Side-chain preferences of a minibinder against a bacterial Ig-like domain

A valine on one strand of the target lay in the middle of the binding site, among aromatic and aliphatic side chains bordered by charged ones. The target was an Ig-like domain-containing protein from Bacillota, of which the sequence used may represent a single domain, and the binder was an 85-residue miniprotein. All structures and effects on binding were computed from models of the complex, not measured.

Target sequence: MIYSGDTVRLKCHFKSLNGQSVDPTNPTLTTYDTDQTQIEQINLDDTNKEDVGVYFVDYQVPDDKQKIIFEFRGEHNSNPIVVRDSLEIKFN

Starting binder sequence: MIEEIKEDVLGKMDAFGDDELETEITLDEDNILTFRFVFEFNGKDVTVTEAFTLDENGNSLPQAMPIVVSPYDEETEDEVAAILN

A model of the two together, with the target as the first chain:
Amino acid sequence: MIYSGDTVRLKCHFKSLNGQSVDPTNPTLTTYDTDQTQIEQINLDDTNKEDVGVYFVDYQVPDDKQKIIFEFRGEHNSNPIVVRDSLEIKFN
Amino acid sequence: MIEEIKEDVLGKMDAFGDDELETEITLDEDNILTFRFVFEFNGKDVTVTEAFTLDENGNSLPQAMPIVVSPYDEETEDEVAAILN
């Protein structure tokens, strides 16, 4: 359960088609409001990296929204890697 | 192809039991097949989202799997990742 103003660790594992951990090219985390308005975009670098293919952001959720969408994105061998999901934020 | 991905992914989820496991599977307009699992593990709320980008023939390409543990616990995240990787 995530509450307004919390910091949540968003940690993403990037894998090749064989399931092996891979470092994506140009990895980013982007967050959006539910109307697809971008809130924030963070370029992931070595300070956000825990291991090969494992990236994290300690993200402070907004205090004025009940739901946001997060998107991890990168590329591997010219193929896009994309995942999107929502965070439900309790009582602001 | 999609059925094989489903069998593989859902098979791994057996390790967490079938109590209180919420599962959602979607395929969007960008050909991203997404598995969303919500469950409790080690007393923590865990959300796993595993996304497979599919090519025009339905073959899986590189994948991304965010894991969100609330409240955050490194040991719990590591255990979940070890089971699913």

In the starting model, the binder's fourth strand paired with the target's backbone at Lys11, His13 and Lys15, while its second and third strands covered target Val82, Val83 and Asp85. A script chose the mutations, all in the binder, and each design was built on and compared with the best so far, termed the template.

The first design changed Pro62 to Ser in the fourth strand, where the proline had rested against target His76, Asn79 and Ile81. The mutation was predicted to boost binding and entered the template. Serine kept only the Ile81 contact, and binder Val68 reached target Leu87. A strand may accommodate serine more readily than a rigid proline, although the contacts alone did not explain the gain.

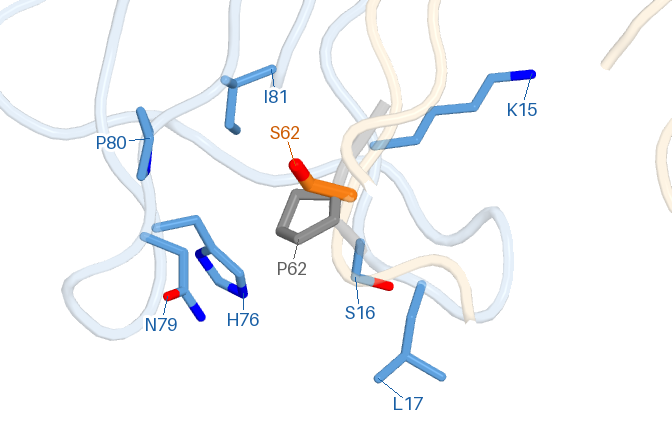
Pro62 to Ser, with the old side chain in gray, the new in orange and target residues, including His76, Asn79 and Ile81, in blue. Throughout, dashed lines are the polar contacts of just the one model drawn; the text follows the consensus of the predictions, so the two can differ.

The next design combined Gly17 to Asp, Ser70 to Asn and Glu77 to Tyr. Gly17 lay in a loop without lasting target contact, Ser70 touched target Met1 and Ile2, and Glu77, on the second helix, formed a salt bridge with target Lys11 and a hydrogen bond with His13. The calculation favored the set, and all three were carried forward. Asp17 stayed clear of the target, Asn70 kept a hydrogen bond to the Met1 backbone, and Tyr77 lay against Lys11. Removing a negative charge near target Glu50 may have helped, but no mutation was tested alone.

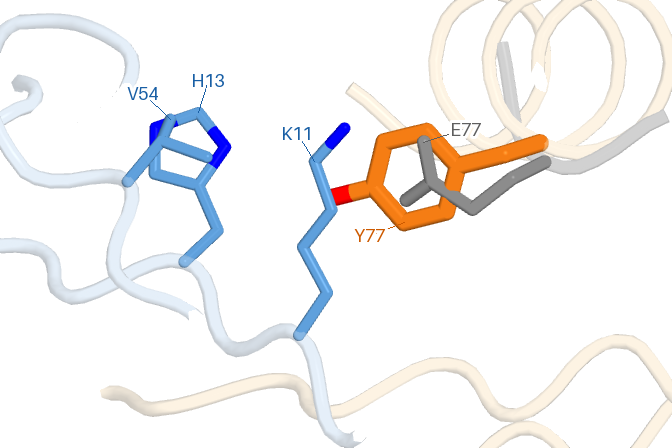
Glu77 to Tyr beside target Lys11, His13 and Val54.

Ile32 to Thr, Thr47 to Lys and Thr49 to Tyr altered the second and third strands. Ile32 had covered target Val82, Thr47 had grazed Asp85, and Thr49 had touched Val83 and hydrogen-bonded to Asp85. The predicted effect was strongly negative. Thr32 hardly reached Val82, Lys47 only brushed target Ile2, and Tyr49 left Val83 for target Phe70 and the Ser86 backbone. Poorer coverage of the neighboring target valines was a plausible cause.

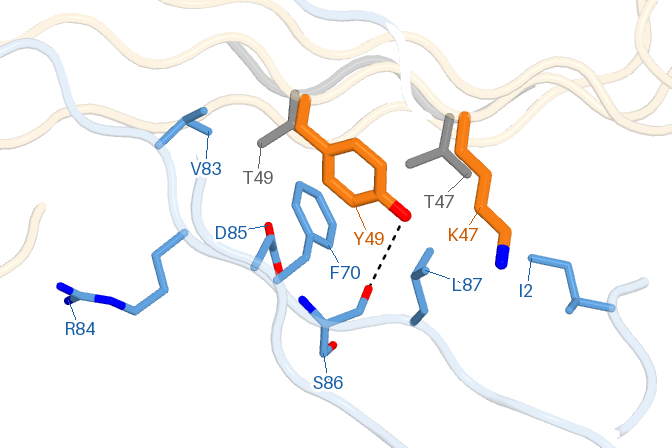
Thr49 to Tyr and Thr47 to Lys, with target Ile2, Phe70, Val83 and Asp85.

Ala51 to Phe replaced a third-strand methyl group that sat against target Val83. This design scored far below the template. No reliable binding arrangement emerged, suggesting that an aromatic ring could not fit where the binder's sheet approached the target so closely.

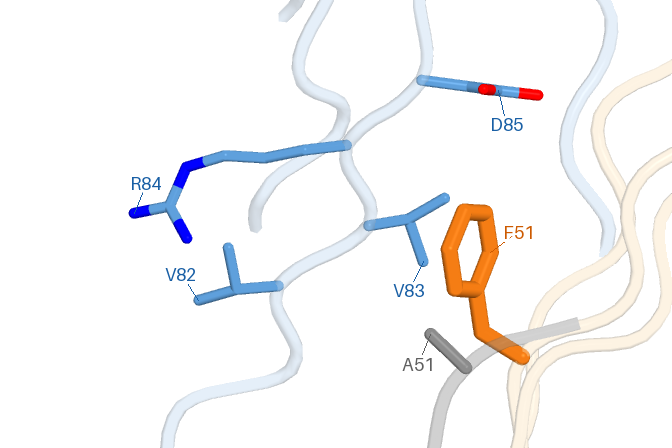
Ala51 to Phe opposite target Val82 through Asp85.

Thr49 to Val was then joined by Ser60 to Leu and Val69 to Met. Thr49 had contacted target Val83 and Asp85, the loop residue Ser60 had scarcely reached target Leu17, and Val69 had no consistent partner. The combination was predicted to be helpful and became the template. Val49 gave up the hydrogen bond to Asp85 but preserved the packing, Leu60 settled against Leu17, and Met69 remained unengaged. Better nonpolar matching at positions 49 and 60 probably contributed, though their shares could not be separated.

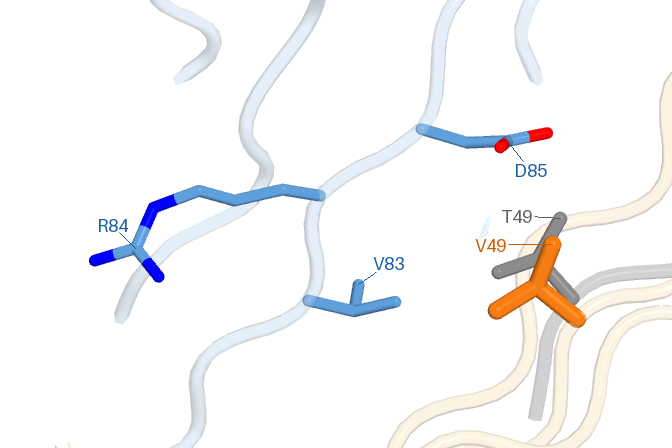
Thr49 to Val beside target Val83, Arg84 and Asp85.

Another design introduced Asp30 to His, Arg36 to Lys and Ala64 to Val. Asp30 and Arg36 had formed salt bridges with target Arg84 and Asp85, respectively, and Ala64 had faced Val83. The calculation strongly disfavored it. Lys36 retained its bridge, but neither His30 nor binder Asp28 paired with Arg84. Val64 added contacts with target Phe14 and Ile81, while binder Ile32 left Val82. Lost charge pairing, crowding at position 64, or both could have been responsible.

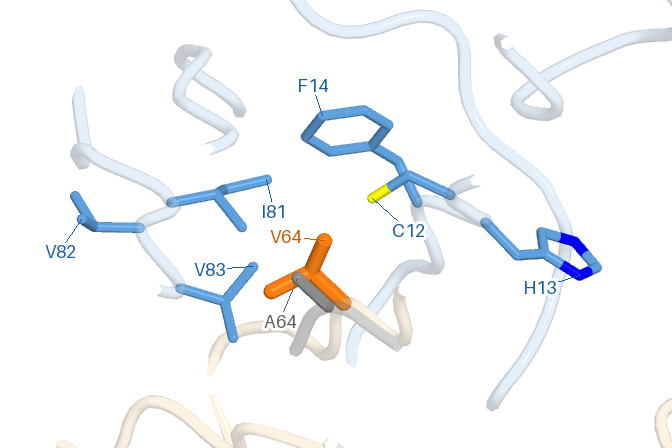
Ala64 to Val among target Phe14, Ile81 and Val83.

Asp30 to Asn, Leu60 to Tyr and Ser62 to Asn came next. In the template, Asp30 paired with target Arg84, Leu60 touched Leu17, and Ser62 met Ile81 and hydrogen-bonded to the Pro80 backbone. The mutations were predicted to diminish binding. Tyr60 kept Leu17 and bonded to the backbone of target Ser16, but Asn62 lost the bond to Pro80. The Arg84 bridges and Val82 packing again disappeared, consistent with a role for the charge of Asp30, although the larger residue at 62 might also have displaced them.

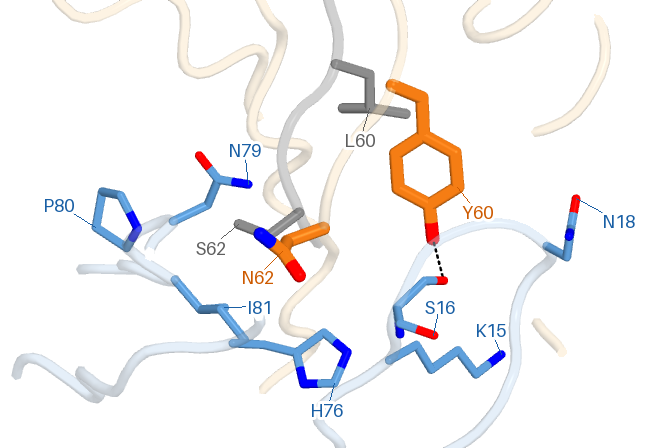
Ser62 to Asn and Leu60 to Tyr near target Ser16, Asn79, Pro80 and Ile81.

The following design carried Asp8 to Glu, Ala51 to Ser and Pro66 to Asn. Asp8 lay outside the interface on the first helix, Ala51 touched target Val83, and Pro66 nestled among target Cys12, Phe70, Phe72 and Val83. The predicted effect was roughly neutral, and the template was retained. Ser51 still met Val83, presumably because it was small. Asn66 kept only Phe70, and binder Ile67 lost its backbone bond to target Lys11, but new contacts from binder Asn70 to target Ile2 and Asp6 may have compensated.

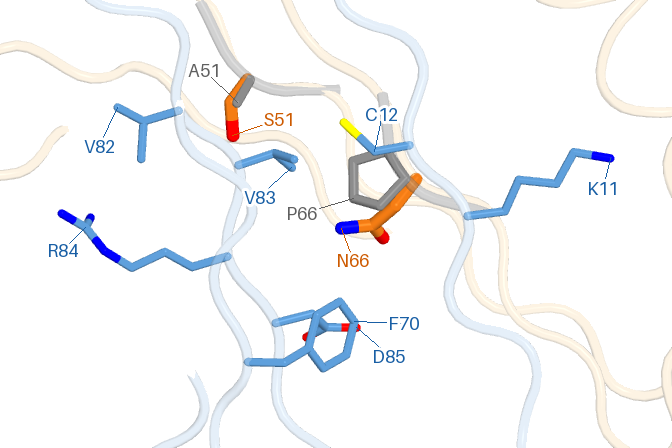
Pro66 to Asn and Ala51 to Ser, with target Cys12, Phe70 and Val83.

Gln63 to Arg was tested with Glu74 to Asp and Tyr77 to Glu. Gln63 had lain along target Lys15, Glu74 had bridged to Lys11, and Tyr77 had covered Lys11 and His13. The design scored below the template. Arg63 preserved the strand pairing but placed a positive charge beside Lys15. Asp74 lost the Lys11 bridge, and Glu77 took it up while sitting close to target Glu50. Repulsion between like charges may have outweighed the new attractions.

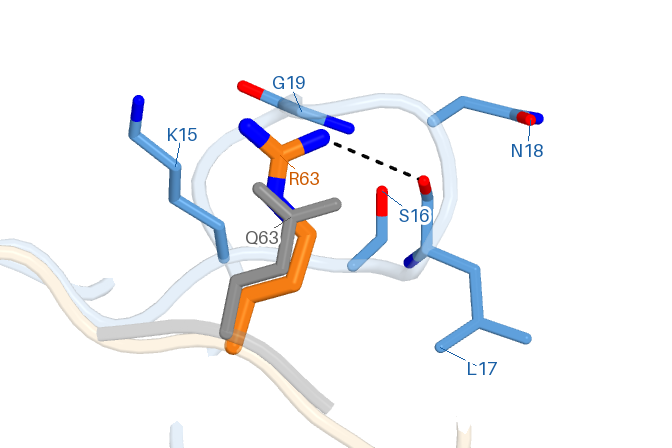
Gln63 to Arg alongside target Lys15 through Gly19.

Met65 to Gln changed a fourth-strand side chain that lay across target His13 and Lys15. It was predicted to be harmless but offered no clear gain and was not kept. The backbone bond to His13 survived while the side-chain packing vanished, implying that this position served mainly through its backbone.

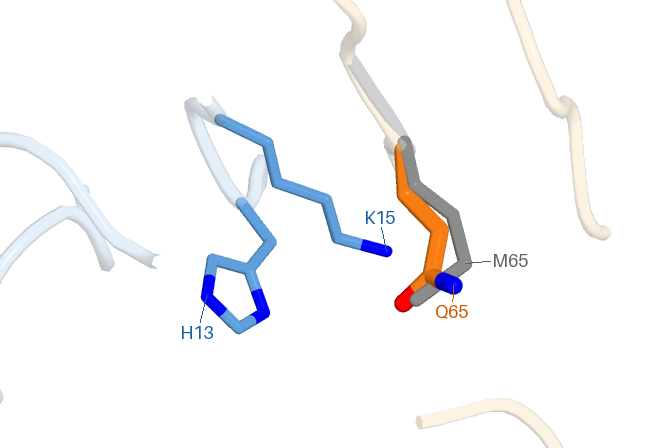
Met65 to Gln beside target His13 and Lys15.

Arg36 to Gln, Ala64 to Leu and Tyr72 to Gln were made together. Arg36 had paired with target Asp85, Ala64 had touched Val83, and the loop residue Tyr72 had leaned on target Arg9 and hydrogen-bonded to Lys11. The set was predicted to be very harmful, and the binder could not be placed with confidence. Leucine may have overfilled the space at position 64, though the removal of a charge and an aromatic ring offered other explanations.

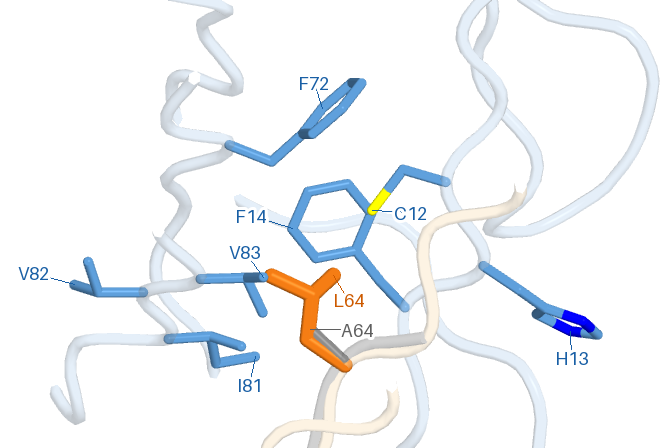
Ala64 to Leu among target Phe14, Phe72, Ile81 and Val83.

A further design contained Asp30 to Tyr, Ala51 to Phe and Glu74 to Trp, at positions that had contacted target Arg84, Val83 and Lys11, respectively. It was predicted to diminish binding sharply and gave no dependable model of the complex. Phe51 had produced a similar result alone, so little could be inferred about replacing the two acids.

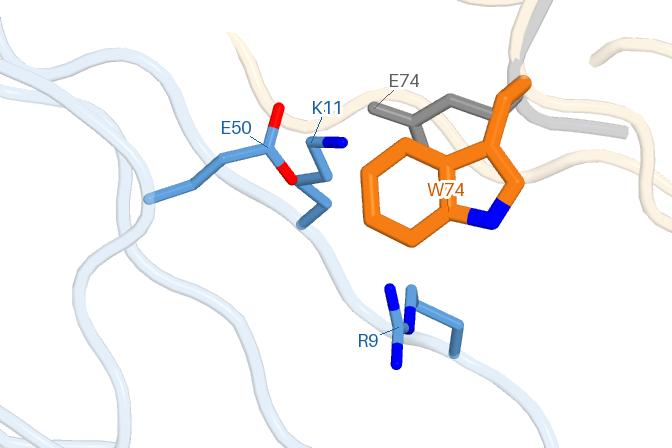
Glu74 to Trp, superimposed on the template's pose, near target Arg9, Lys11 and Glu50.

Ala51 to Val was combined with Val68 to Phe and Asn70 to Trp. Ala51 had faced target Val83, Val68 had rested on target Phe70 and Leu87, and Asn70 had bonded to the target's Met1 backbone. The calculation heavily disfavored this design, and its binding geometry remained uncertain. Every mutation added bulk, making crowding likely without revealing where it arose.

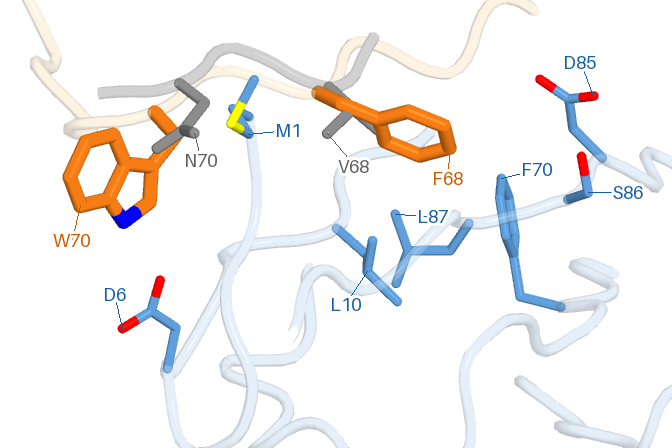
Val68 to Phe and Asn70 to Trp near target Met1, Leu10, Phe70 and Leu87.

Glu40 to Lys, Pro66 to Ser and Asn85 to Gln followed. Glu40 had no regular partner, Pro66 occupied the hydrophobic patch around target Phe70, and the terminal Asn85 hydrogen-bonded to target His13 and Lys15. The design scored about level with the template and was not adopted. Lys40 stayed free, Ser66 retained target Phe70 and Val83, and Gln85 only skimmed Lys15. Neither the proline ring nor the terminal hydrogen bonds appeared essential.

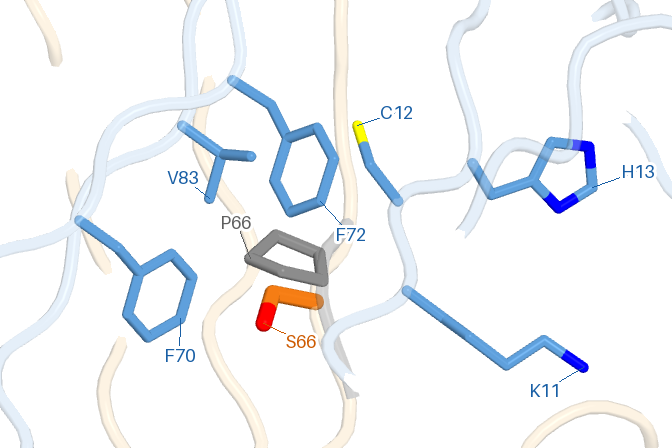
Pro66 to Ser among target Cys12, Phe70, Phe72 and Val83.

Ala51 to Ser was next grouped with Pro66 to Ser and Asn85 to Gln, altering contacts with target Val83, the Phe70 patch, and His13 and Lys15. The predicted effect was negligible, leaving the template unchanged. Both serines touched Val83, whereas Gln85 had no stable contact. As with the other replacements of Pro66, the backbone bond to target Lys11 was lost and binder Asn70 gained target Ile2 and Asp6, suggesting an even exchange.

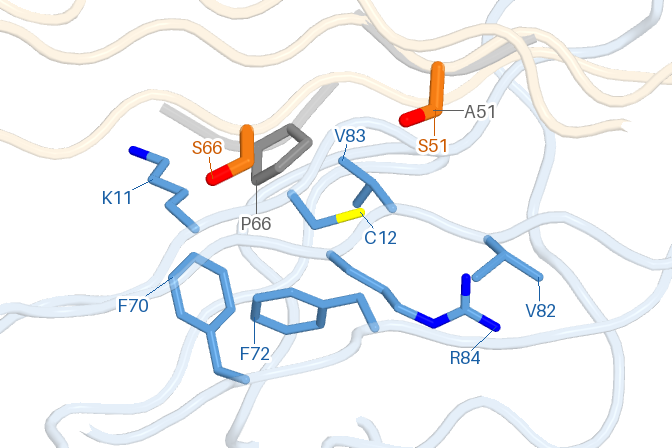
Pro66 to Ser and Ala51 to Ser, with target Phe70, Phe72 and Val83.

Ser62 to Tyr replaced the small residue that touched target Ile81 and bonded to the Pro80 backbone. The mutation was predicted to be severely harmful. Tyrosine reached target Ser16, His76 and Asn79 as well as Ile81, but binder Asp28 and Asp30 lost target Arg84, and binder Ile32 lost Val82. The ring apparently gained local contacts by levering the neighboring part of the binder away.

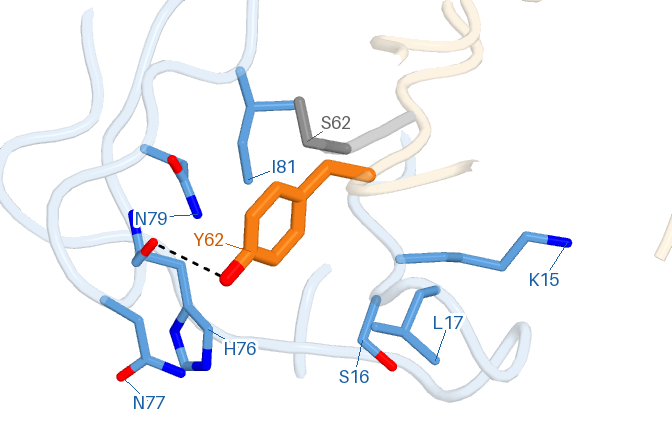
Ser62 to Tyr among target Ser16, His76, Asn79 and Ile81.

The best design overall was the fifth, which carried Gly17 to Asp, Thr49 to Val, Ser60 to Leu, Pro62 to Ser, Val69 to Met, Ser70 to Asn and Glu77 to Tyr. It scored far above the starting binder, and its interface was predicted with confidence.

Final binder sequence: MIEEIKEDVLGKMDAFDDDELETEITLDEDNILTFRFVFEFNGKDVTVVEAFTLDENGNLLSQAMPIVMNPYDEETYDEVAAILN

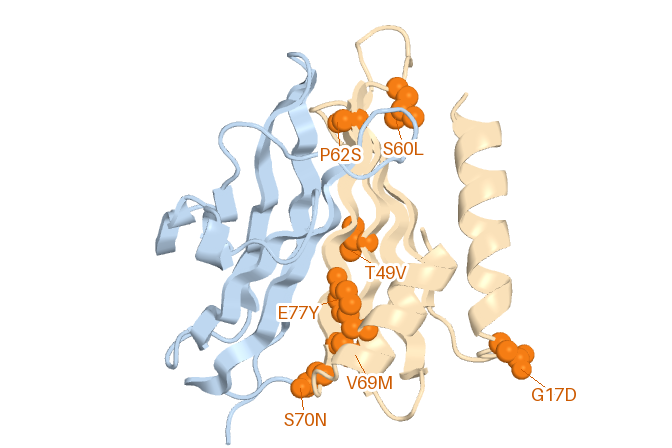
The final complex, with the target in pale blue, the binder in pale orange and side chains differing from the start as orange spheres.

Taken together, the predictions favored a binder that paired its fourth strand with target Lys11, His13 and Lys15 and laid compact side chains over target Ile81 and Val83. On the binder, this meant serine at 62, alanine or serine at 51 and, on the evidence of combined mutations only, alanine at 64 and valine at 49. Around this core, the preferred design placed Ile32 on target Val82, Leu60 on target Leu17, Val68 on target Phe70 and Leu87, and Tyr77 on target Lys11 and His13. It also matched target Arg84 with Asp28 and Asp30, and target Asp85 with Arg36. Binder positions 65, 66 and 85 tolerated the polar replacements tried. The calculations argued most clearly against aromatic rings at 51 and 62, and more tentatively against added bulk at 49, 64, 68 and 70, loss of the acid at 30, and like charges beside target Lys15 or Glu50.